The binder covers a largely helical surface of a Paenibacillus terminase, where aromatic and aliphatic side chains lie among charged ones, and extends onto a neighbouring strand and loop. It is a minibinder of 74 residues. All structures here are predicted, and every binding outcome is computed from them rather than measured.

Target sequence: MQREDKRFYHKEVCYKKYLDAKAATKRENEEWDKLYQYIIALHDLVVLPTGNITRLKELRAGYLIKNGEKVRQWRTGPSFELMYEAYQLAEESIRWCIANKLDGSNDTKAINYGISIMIDKLNEANQIRKSKKNQERAQKQVAAQESKKDQSFKNNYNKKSDDLDISAFL

Starting binder: SEINYGPYSEEEFERIRREVLRTARELAAEYGAEEKLEEFLAFLESGEYLRDFLAELYYDGDAEEFFRQLFSQQ

Modelled complex:
């Protein structure tokens, strides 16, 4: 009896973990595809060179390139969605590089300049996310406080009005 | 305390900036490309958001090749 109950709970926990992992993988792949399609459209390419794919995935895993060497900077790196947002902030700068045809015969090098400019924008992109979340929290707190204030005022008005009608101001 | 995505110290960025700009000015003079140099400086003039780009040029991107391509378009 006790043993079978533990097996039922263990089975449900394992299935939930499976579903959570599947959803996380789907989201990761969708974010990667969105970033991938953005970069190839920006550079007018059909496919990304393998070296650029590797660099972006290493960045996702928490690695930066310093002096030509891969260096672990964090346990995990920026999400592909954050990279996409940083790329959007970097777009004007990257288009300047493209317009000047810098390393025009070497797509890997040209995209690496774009990646470096995108990395310059990661902190700004993250700050925009944080500011947006803070504004949403503040708006929810103000709305909840106004709703609580309105309810409190209504309750106080009703109770005080009843007391005043009964007892105080003749 | 935001996550710092830039890998280089302030001292290291100052050195990188100085050396990249020195190379840019020398090659702009060689090509007579003062207008394109000013365009590049304006491109950089938005502050620290291009620090990793400058490091890319200095360590991995071959700054001399980059500026020769840029300044030869006069």
């Amino acid at each position: 009896m006790q043993r079978e109950d533990k097996r039922f709970y263990h089975k449900e926990v394992c299935y939930k973990k499976y579903l959570d992992a599947k959803a996380a993988t789907k989201r990761e792949n969708e974010e990667w595809d969105k970033l991938y399609q953005y970069i190839i459209a920006l550079h007018d390419l059909v496919v990304l060179p393998t070296g650029n794919i590797t660099r972006l995935k290493e960045l996702r895993a928490g690695y930066l390139i310093k002096n030509g060497e891969k260096v672990r900077q964090w346990r995990t790196g920026p999400s592909f969605e954050l990279m996409y947002e940083a790329y959007q902030l970097a777009e004007e700068s990257i288009r300047w590089c493209i317009a000047n045809k810098l390393d025009g015969s070497n797509d890997t090098k040209a995209i690496n300049y774009g990646i470096s400019i995108m990395i310059d924008k990661l902190n700004e992109a993250n700050q925009i996310r944080k500011s947006k979340k803070n504004q949403e929290r503040a708006q929810k707190q103000v709305a909840a406080q106004e709703s609580k204030k309105d309810q409190s005022f209504k309750n106080n008005y009703n109770k005080k009005s009843d007391d005043l009608d009964i007892s105080a101001f003749l | 305390s935001e996550i710092n995505y830039g890998p280089y110290s302030e001292e290291e960025f100052e050195r990188i900036r100085r050396e990249v700009l020195r190379t840019a000015r020398e090659l702009a003079a060689e090509y007579g490309a003062e207008e394109k140099l000013e365009e590049f400086l304006a491109f950089l003039e938005s502050g620290e958001y291009l620090r990793d780009f400058l490091a890319e040029l200095y360590y991995d991107g071959d700054a001399e090749e980059f500026f020769r391509q840029l300044f030869s378009q006069q």

At the start, binder helix 2 lies against target Trp96, helix 3 against target Tyr113, Ile117 and Asp120, and helix 4 against target Asn100 and Leu102. The binder's N-terminal loop reaches target Leu64, Lys66 and Trp74. Each variant makes substitutions in the current lead, the best binder so far, which is initially the starting design.

## Variant 1

Tyr5→Phe, Pro7→Glu, Phe43→Tyr and Leu50→Ser on the binder: predicted binding is sharply down against the current lead. In the lead, binder Tyr5 rests on target Trp74 and Pro78, Pro7 on target Leu64, and Phe43 against target Trp96 and Ile117. The variant cannot be placed reliably. Added polarity at hydrophobic contacts may be responsible, but the substitutions cannot be separated.

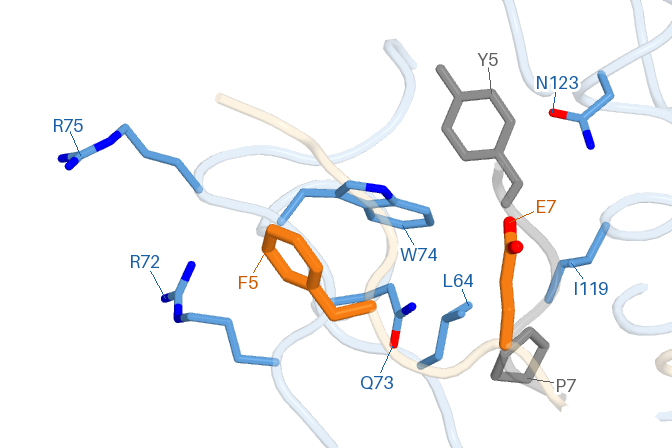
Tyr5→Phe and Pro7→Glu overlaid on the lead's pose, with old side chains gray, new ones orange, and target residues, including Leu64, Trp74 and Asn123, blue. The close-ups each come from a single predicted structure, whose polar contacts are dashed; a bond that most other predictions lack is treated as absent in the text.

## Variant 2

Tyr8→Trp, Glu12→Asp, Phe43→His and Phe53→Tyr are predicted to make a much looser binder than the current lead. Binder Trp8 still lies on target Lys66, but the shorter Asp12 loses the salt bridge to it. His43 keeps target Ser93 and Trp96 while giving up Cys97 and Ile117, and binder Tyr53 now reaches that cysteine. A smaller, more polar ring at position 43 may cover this hydrophobic patch poorly.

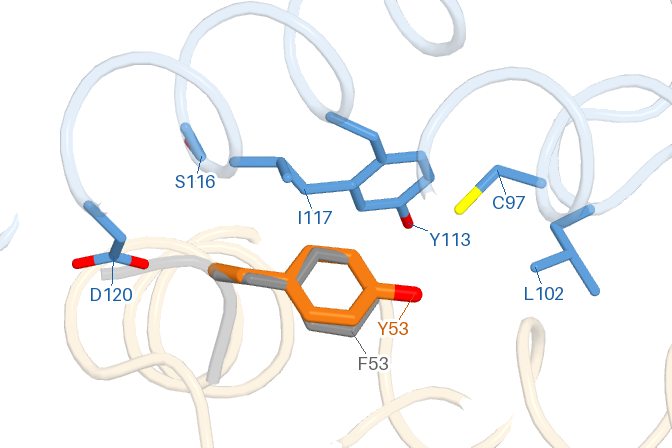
Phe53→Tyr among target Cys97, Tyr113, Ile117 and Asp120.

## Variant 3

In the Glu2→Phe, Tyr49→Lys variant, the modelled bond with the target is far weaker than in the current lead. Both positions are in binder loops: Glu2 only grazes target Lys130, and Tyr49 has no consistent partner. No dependable complex emerges, and the contacts do not explain why.

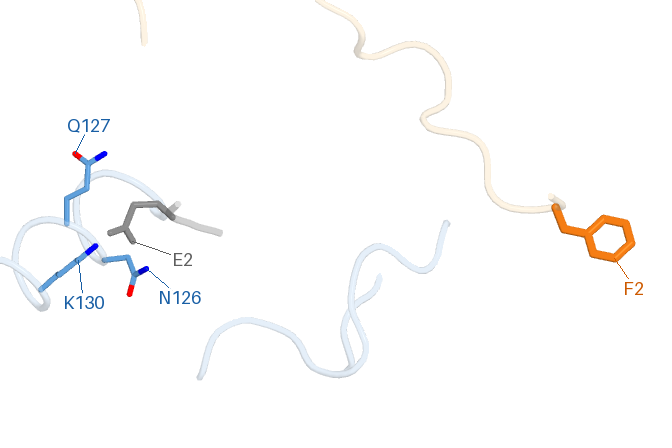
Glu2→Phe overlaid on the lead's pose, near target Asn126, Gln127 and Lys130.

## Variant 4

With Glu39→Tyr, Asp62→Leu and Leu70→Lys, predicted engagement with the target fades sharply relative to the current lead. Binder Glu39 originally hydrogen-bonds to target Trp96, Asp62 skims target Lys109, and Leu70 nestles against target Trp96, Asn100 and Leu102. The variant's placement is uncertain, but putting a charge in the largely nonpolar site of Leu70 is plausibly costly.

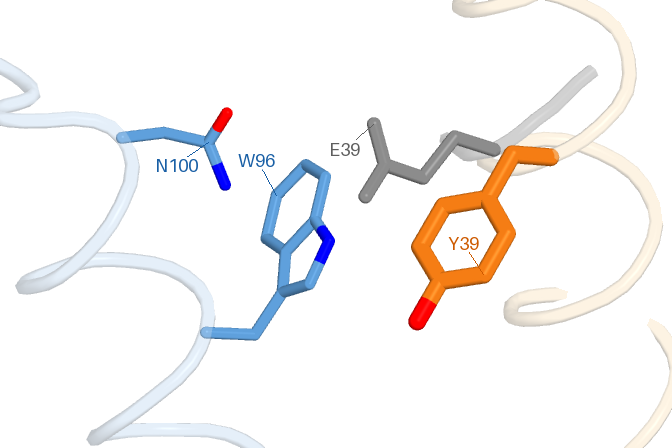
Glu39→Tyr overlaid on the lead's pose, beside target Trp96 and Asn100.

## Variant 5

When Phe43→Ile, Tyr49→Ser, Glu56→Asp and Gln69→Phe enter the current lead, predicted binding is greatly weakened. No clear binding mode remains. Isoleucine may not replace the flat ring against target Trp96, and aspartate may be too short for binder Glu56's salt bridge to target Arg55. Phenylalanine also lacks the amide with which binder Gln69 bonds to the backbone of target Asp103.

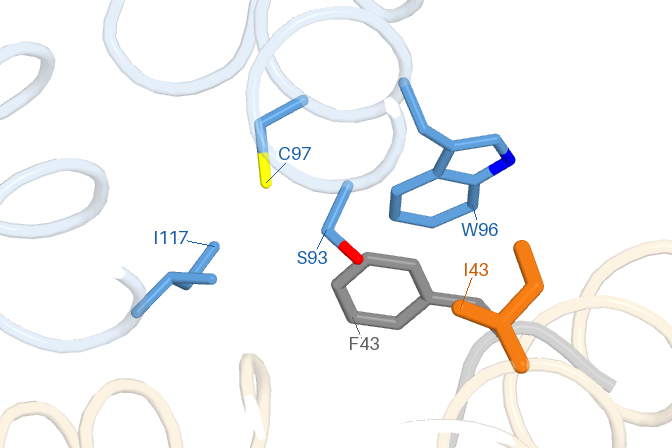
Phe43→Ile overlaid on the lead's pose, among target Ser93, Trp96, Cys97 and Ile117.

## Variant 6

Glu12→Pro and Phe40→Pro on the binder: computed binding falls far below that of the current lead. In the lead, Glu12 pairs with target Lys66 and Phe40 leans on target Trp96. Both sit in helices, where proline interrupts backbone hydrogen bonding, so a disturbed fold could explain why the variant finds no settled position.

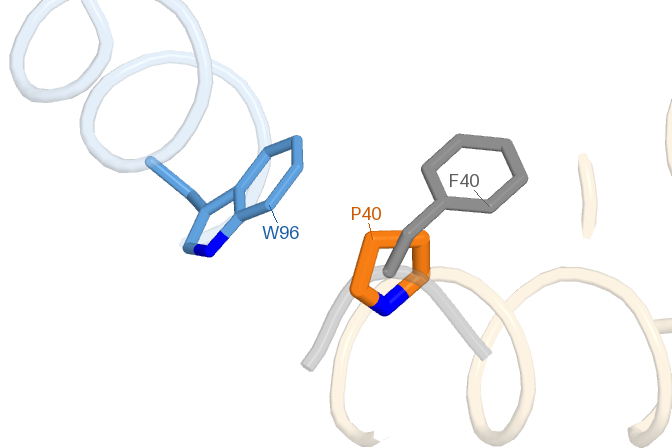
Phe40→Pro overlaid on the lead's pose, beside target Trp96.

## Variant 7

Glu12→Met and Phe53→Met are expected to make the binder much looser than the current lead. Position 12 loses the charge that pairs with target Lys66, and position 53, in helix 3, loses the ring that sits on target Tyr113 and Ile117. The new contacts are unresolved, but flexible methionine may fill that space less well.

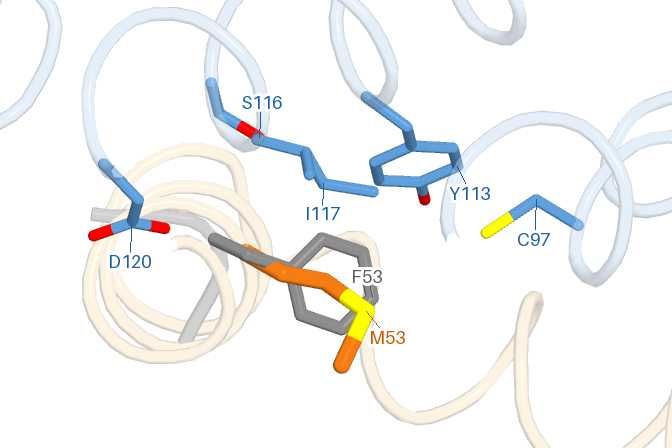
Phe53→Met overlaid on the lead's pose, near target Tyr113, Ile117 and Asp120.

## Variant 8

In the Glu12→Gln, Glu39→Ile variant, the predicted bond is far weaker than in the current lead. The model offers no trustworthy arrangement. Glutamine cannot form a salt bridge with target Lys66, and an isoleucine side chain cannot accept a hydrogen bond from target Trp96, so either loss could contribute.

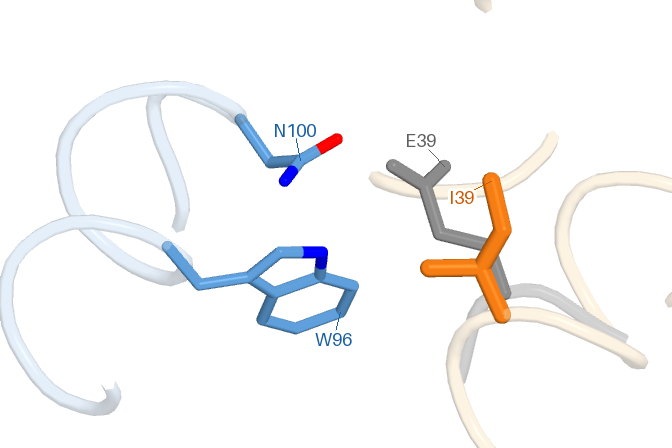
Glu39→Ile overlaid on the lead's pose, beside target Trp96 and Asn100.

## Variant 9

With Glu34→Ser, Tyr49→His, Leu50→Glu and Phe53→Met, modelled engagement drops steeply from that of the current lead. Binder Glu34 and Tyr49 have no regular target contacts, while Leu50 brushes target Ile117 and Asp120. The variant's position is unclear, but Glu50 might repel that aspartate, compounding the loss of the Phe53 ring.

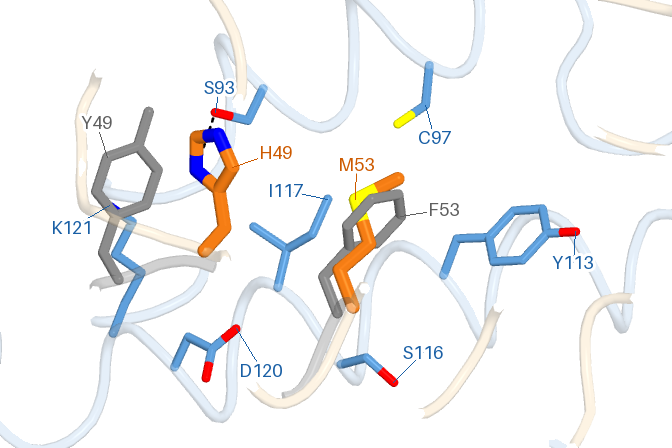
Phe53→Met and Tyr49→His with target Tyr113, Ile117, Asp120 and Lys121.

## Variant 10

When Phe40→Tyr and Phe53→Tyr are introduced into the current lead, predicted binding is severely weakened. Each adds just a hydroxyl, to rings that face target Trp96 and target Tyr113 and Ile117 respectively, yet no reliable complex results. One or both sites may lack room or a hydrogen-bond partner for it.

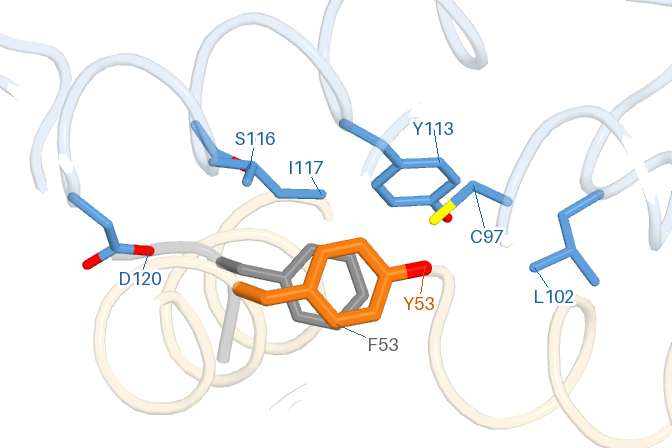
Phe53→Tyr overlaid on the lead's pose, among target Cys97, Leu102, Tyr113 and Ile117.

## Variant 11

Glu39→Thr, Phe40→Met, Tyr49→Asn and Leu57→Arg on the binder: predicted binding is down heavily against the current lead. Binder Glu39 and Phe40 normally meet target Trp96, and Leu57 meets target Tyr113. Disturbing the packing around both aromatics at once may be why this variant has no well-defined placement.

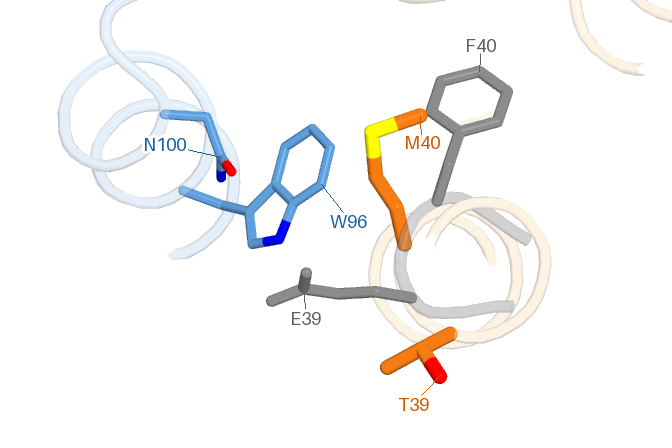
Glu39→Thr and Phe40→Met overlaid on the lead's pose, beside target Trp96 and Asn100.

## Variant 12

Glu12→Leu, Phe53→Asp, Glu56→Lys and Gly61→Lys are predicted to leave the binder far looser than the current lead. Only the old contacts offer guidance, since the new ones are uncertain. Binder Asp53 would bring a charge onto target Tyr113 and Ile117, close to acidic Asp120, and binder Lys56 could turn attraction to target Arg55 into repulsion.

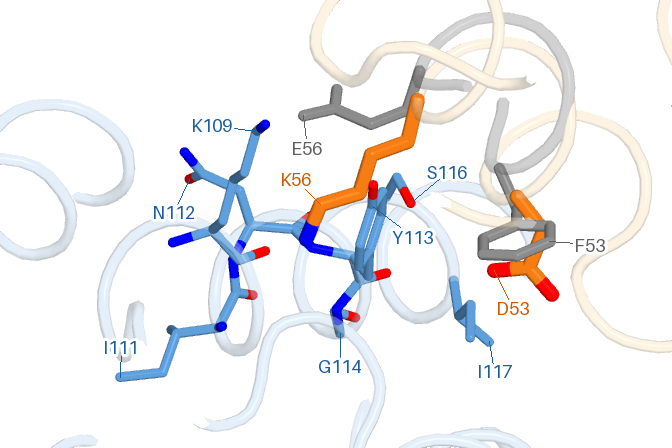
Phe53→Asp and Glu56→Lys overlaid on the lead's pose, near target Tyr113, Ser116 and Ile117.

## Variant 13

In the Gly6→Asn, Asp60→Glu variant, the computed bond is stronger than in the current lead. Glu60, in binder helix 3, keeps the hydrogen bond to the backbone of target Gly68 and adds packing against target Ile65, plausibly through its extra methylene. Loop position 6 shifts its light contact from target Leu64 and Gln73 to Asn123.

Elsewhere, binder Asn4 gains a hydrogen bond to target Asn123, and the Gly47 backbone gains one to target Lys121. Binder Tyr5 loses its packing on that asparagine, and Glu12 loses its salt bridge to target Lys66, which therefore seems dispensable. Both substitutions carry forward in the new lead.

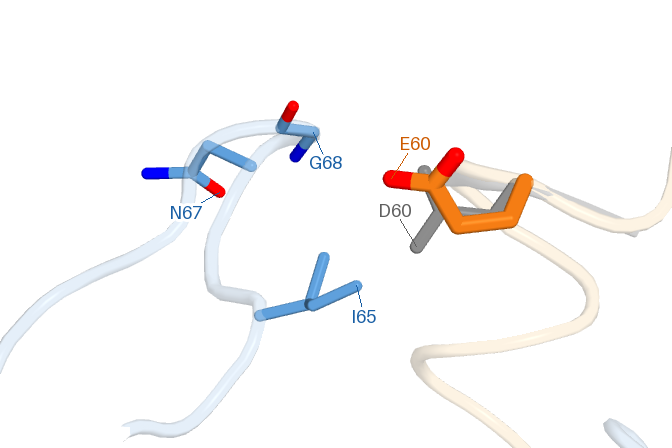
Asp60→Glu beside target Ile65, Asn67 and Gly68.

## Variant 14

With Glu39→Gln, Phe43→Asn and Glu65→Lys, expected engagement fades greatly compared with the current lead. The binder has no convincing position. Small, polar asparagine probably cannot cover target Ser93, Trp96 and Cys97 as Phe43 does. Reversing the charge of binder Glu65 could ease repulsion from target Asp103, but forfeits a salt bridge to target Lys109.

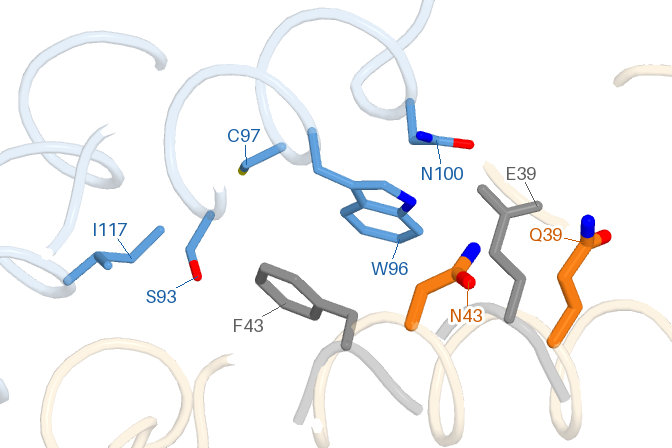
Phe43→Asn and Glu39→Gln with target Ser93, Trp96, Cys97 and Asn100.

## Variant 15

When Asn4→Glu, Glu45→Lys, Tyr49→Gly and Glu60→Asp enter the current lead, predicted binding is weakened. Binder Glu4 loses the hydrogen bonds to target Trp74 and Asn123, and Asp60 lets go of target Ile65 and Gly68. Positions 45 and 49 remain without stable contacts. The losses apparently outweigh gains elsewhere, including the restored salt bridge from binder Glu12 to target Lys66.

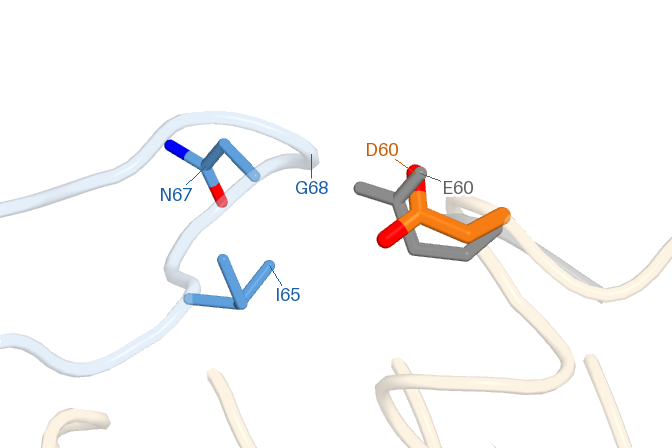
Glu60→Asp beside target Ile65, Asn67 and Gly68.

## Variant 16

Arg15→Glu, Arg51→Lys, Glu56→Leu and Gln73→Asn on the binder: predicted binding is up against the current lead. Leu56 gives up the salt bridge to target Arg55 but still lies on target Tyr113 and Ser116, suggesting that nonpolar packing suffices here. Lys51 keeps a backbone hydrogen bond to target Asp120. Asn73 retains the bond to the backbone of target Asn100 but not the packing, and Glu15 stays off the interface.

In the binder's N-terminal loop, Asn6 gains a hydrogen bond to target Asp120 and Pro7 engages target Lys66 and Trp74, although Ile3 leaves that tryptophan. Binder Gly47 and Glu60 also lose their hydrogen bonds. No single substitution can be credited, and all carry forward.

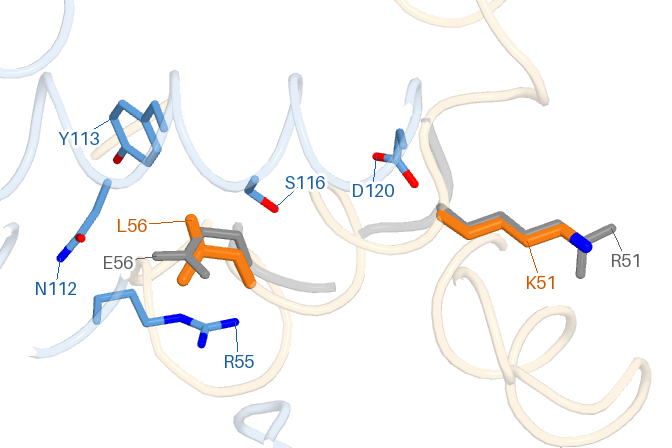
Glu56→Leu and Arg51→Lys with target Arg55, Tyr113, Ser116 and Asp120.

## Variant 17

Phe13→Met, Leu50→Met and Gln69→Glu are predicted to make a tighter binder than the current lead. Met50, in a binder loop, reaches target Ile117 as well as Asp120, perhaps because it is longer and unbranched. Nearby, binder Ser46 and Glu48 gain hydrogen bonds to target Lys121 and Asn123 respectively. Glu69 keeps the bond to the backbone of target Asp103 despite their like charges, and Met13 makes no lasting contact. The substitutions carry forward together, their separate contributions unknown.

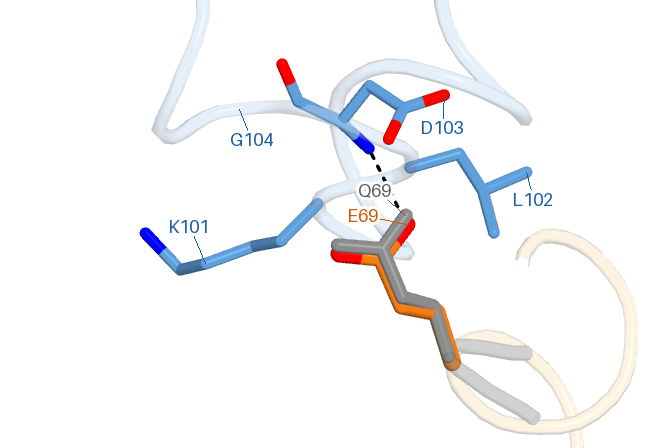
Gln69→Glu beside target Lys101, Leu102 and Asp103.

## The resulting design

Variant 17 is the best design overall, with far better predicted binding than the start. It carries Gly6→Asn, Phe13→Met, Arg15→Glu, Leu50→Met, Arg51→Lys, Glu56→Leu, Asp60→Glu, Gln69→Glu and Gln73→Asn.

Final binder: SEINYNPYSEEEMEEIRREVLRTARELAAEYGAEEKLEEFLAFLESGEYMKDFLALLYYEGDAEEFFRELFSNQ

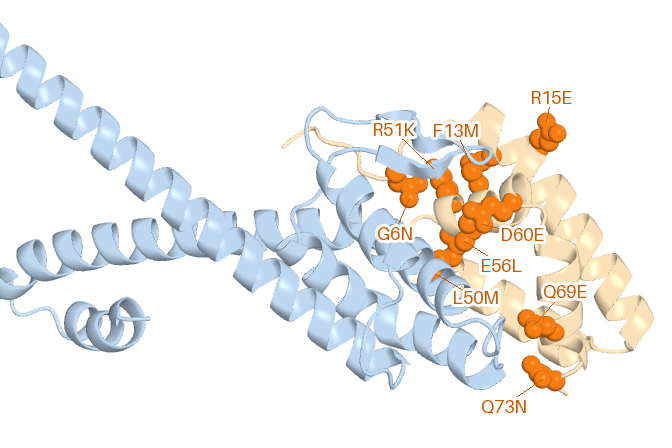
The final complex, with the target pale blue, the binder pale orange, and side chains that differ from the start as orange spheres.

## What this target wants

Because every variant combines substitutions, preferences at single positions are inferences. The predictions favor a hydrophobic centre: binder Phe40, Phe43 and Leu70 around target Trp96, with Glu39 hydrogen-bonding to it, and binder Phe53 and Leu57 on target Tyr113. Nonpolar Met50 and Leu56 suit the edge of this patch, against target Ile117 and Tyr113.

Around that centre, the predictions favor polar anchors. The backbone of binder residues 51 to 53 bonds to target Asp120. Binder Asn4 and Asn6 bond to target Asn123 and Asp120, while Tyr5 and Pro7 cover target Trp74. Acidic side chains meet the basic rim: in the final design, binder Glu60 pairs with target Arg55, and binder Asp62 and Glu65 with target Lys109.

The predictions disfavor variants that replace the central phenylalanines, even with tyrosine or methionine, replace Glu39, put charges at binder positions 50, 53, 57 or 70, or place proline within helices. Every variant that alters binder Tyr49 also fares worse, so keeping it is prudent, although no target contact explains this.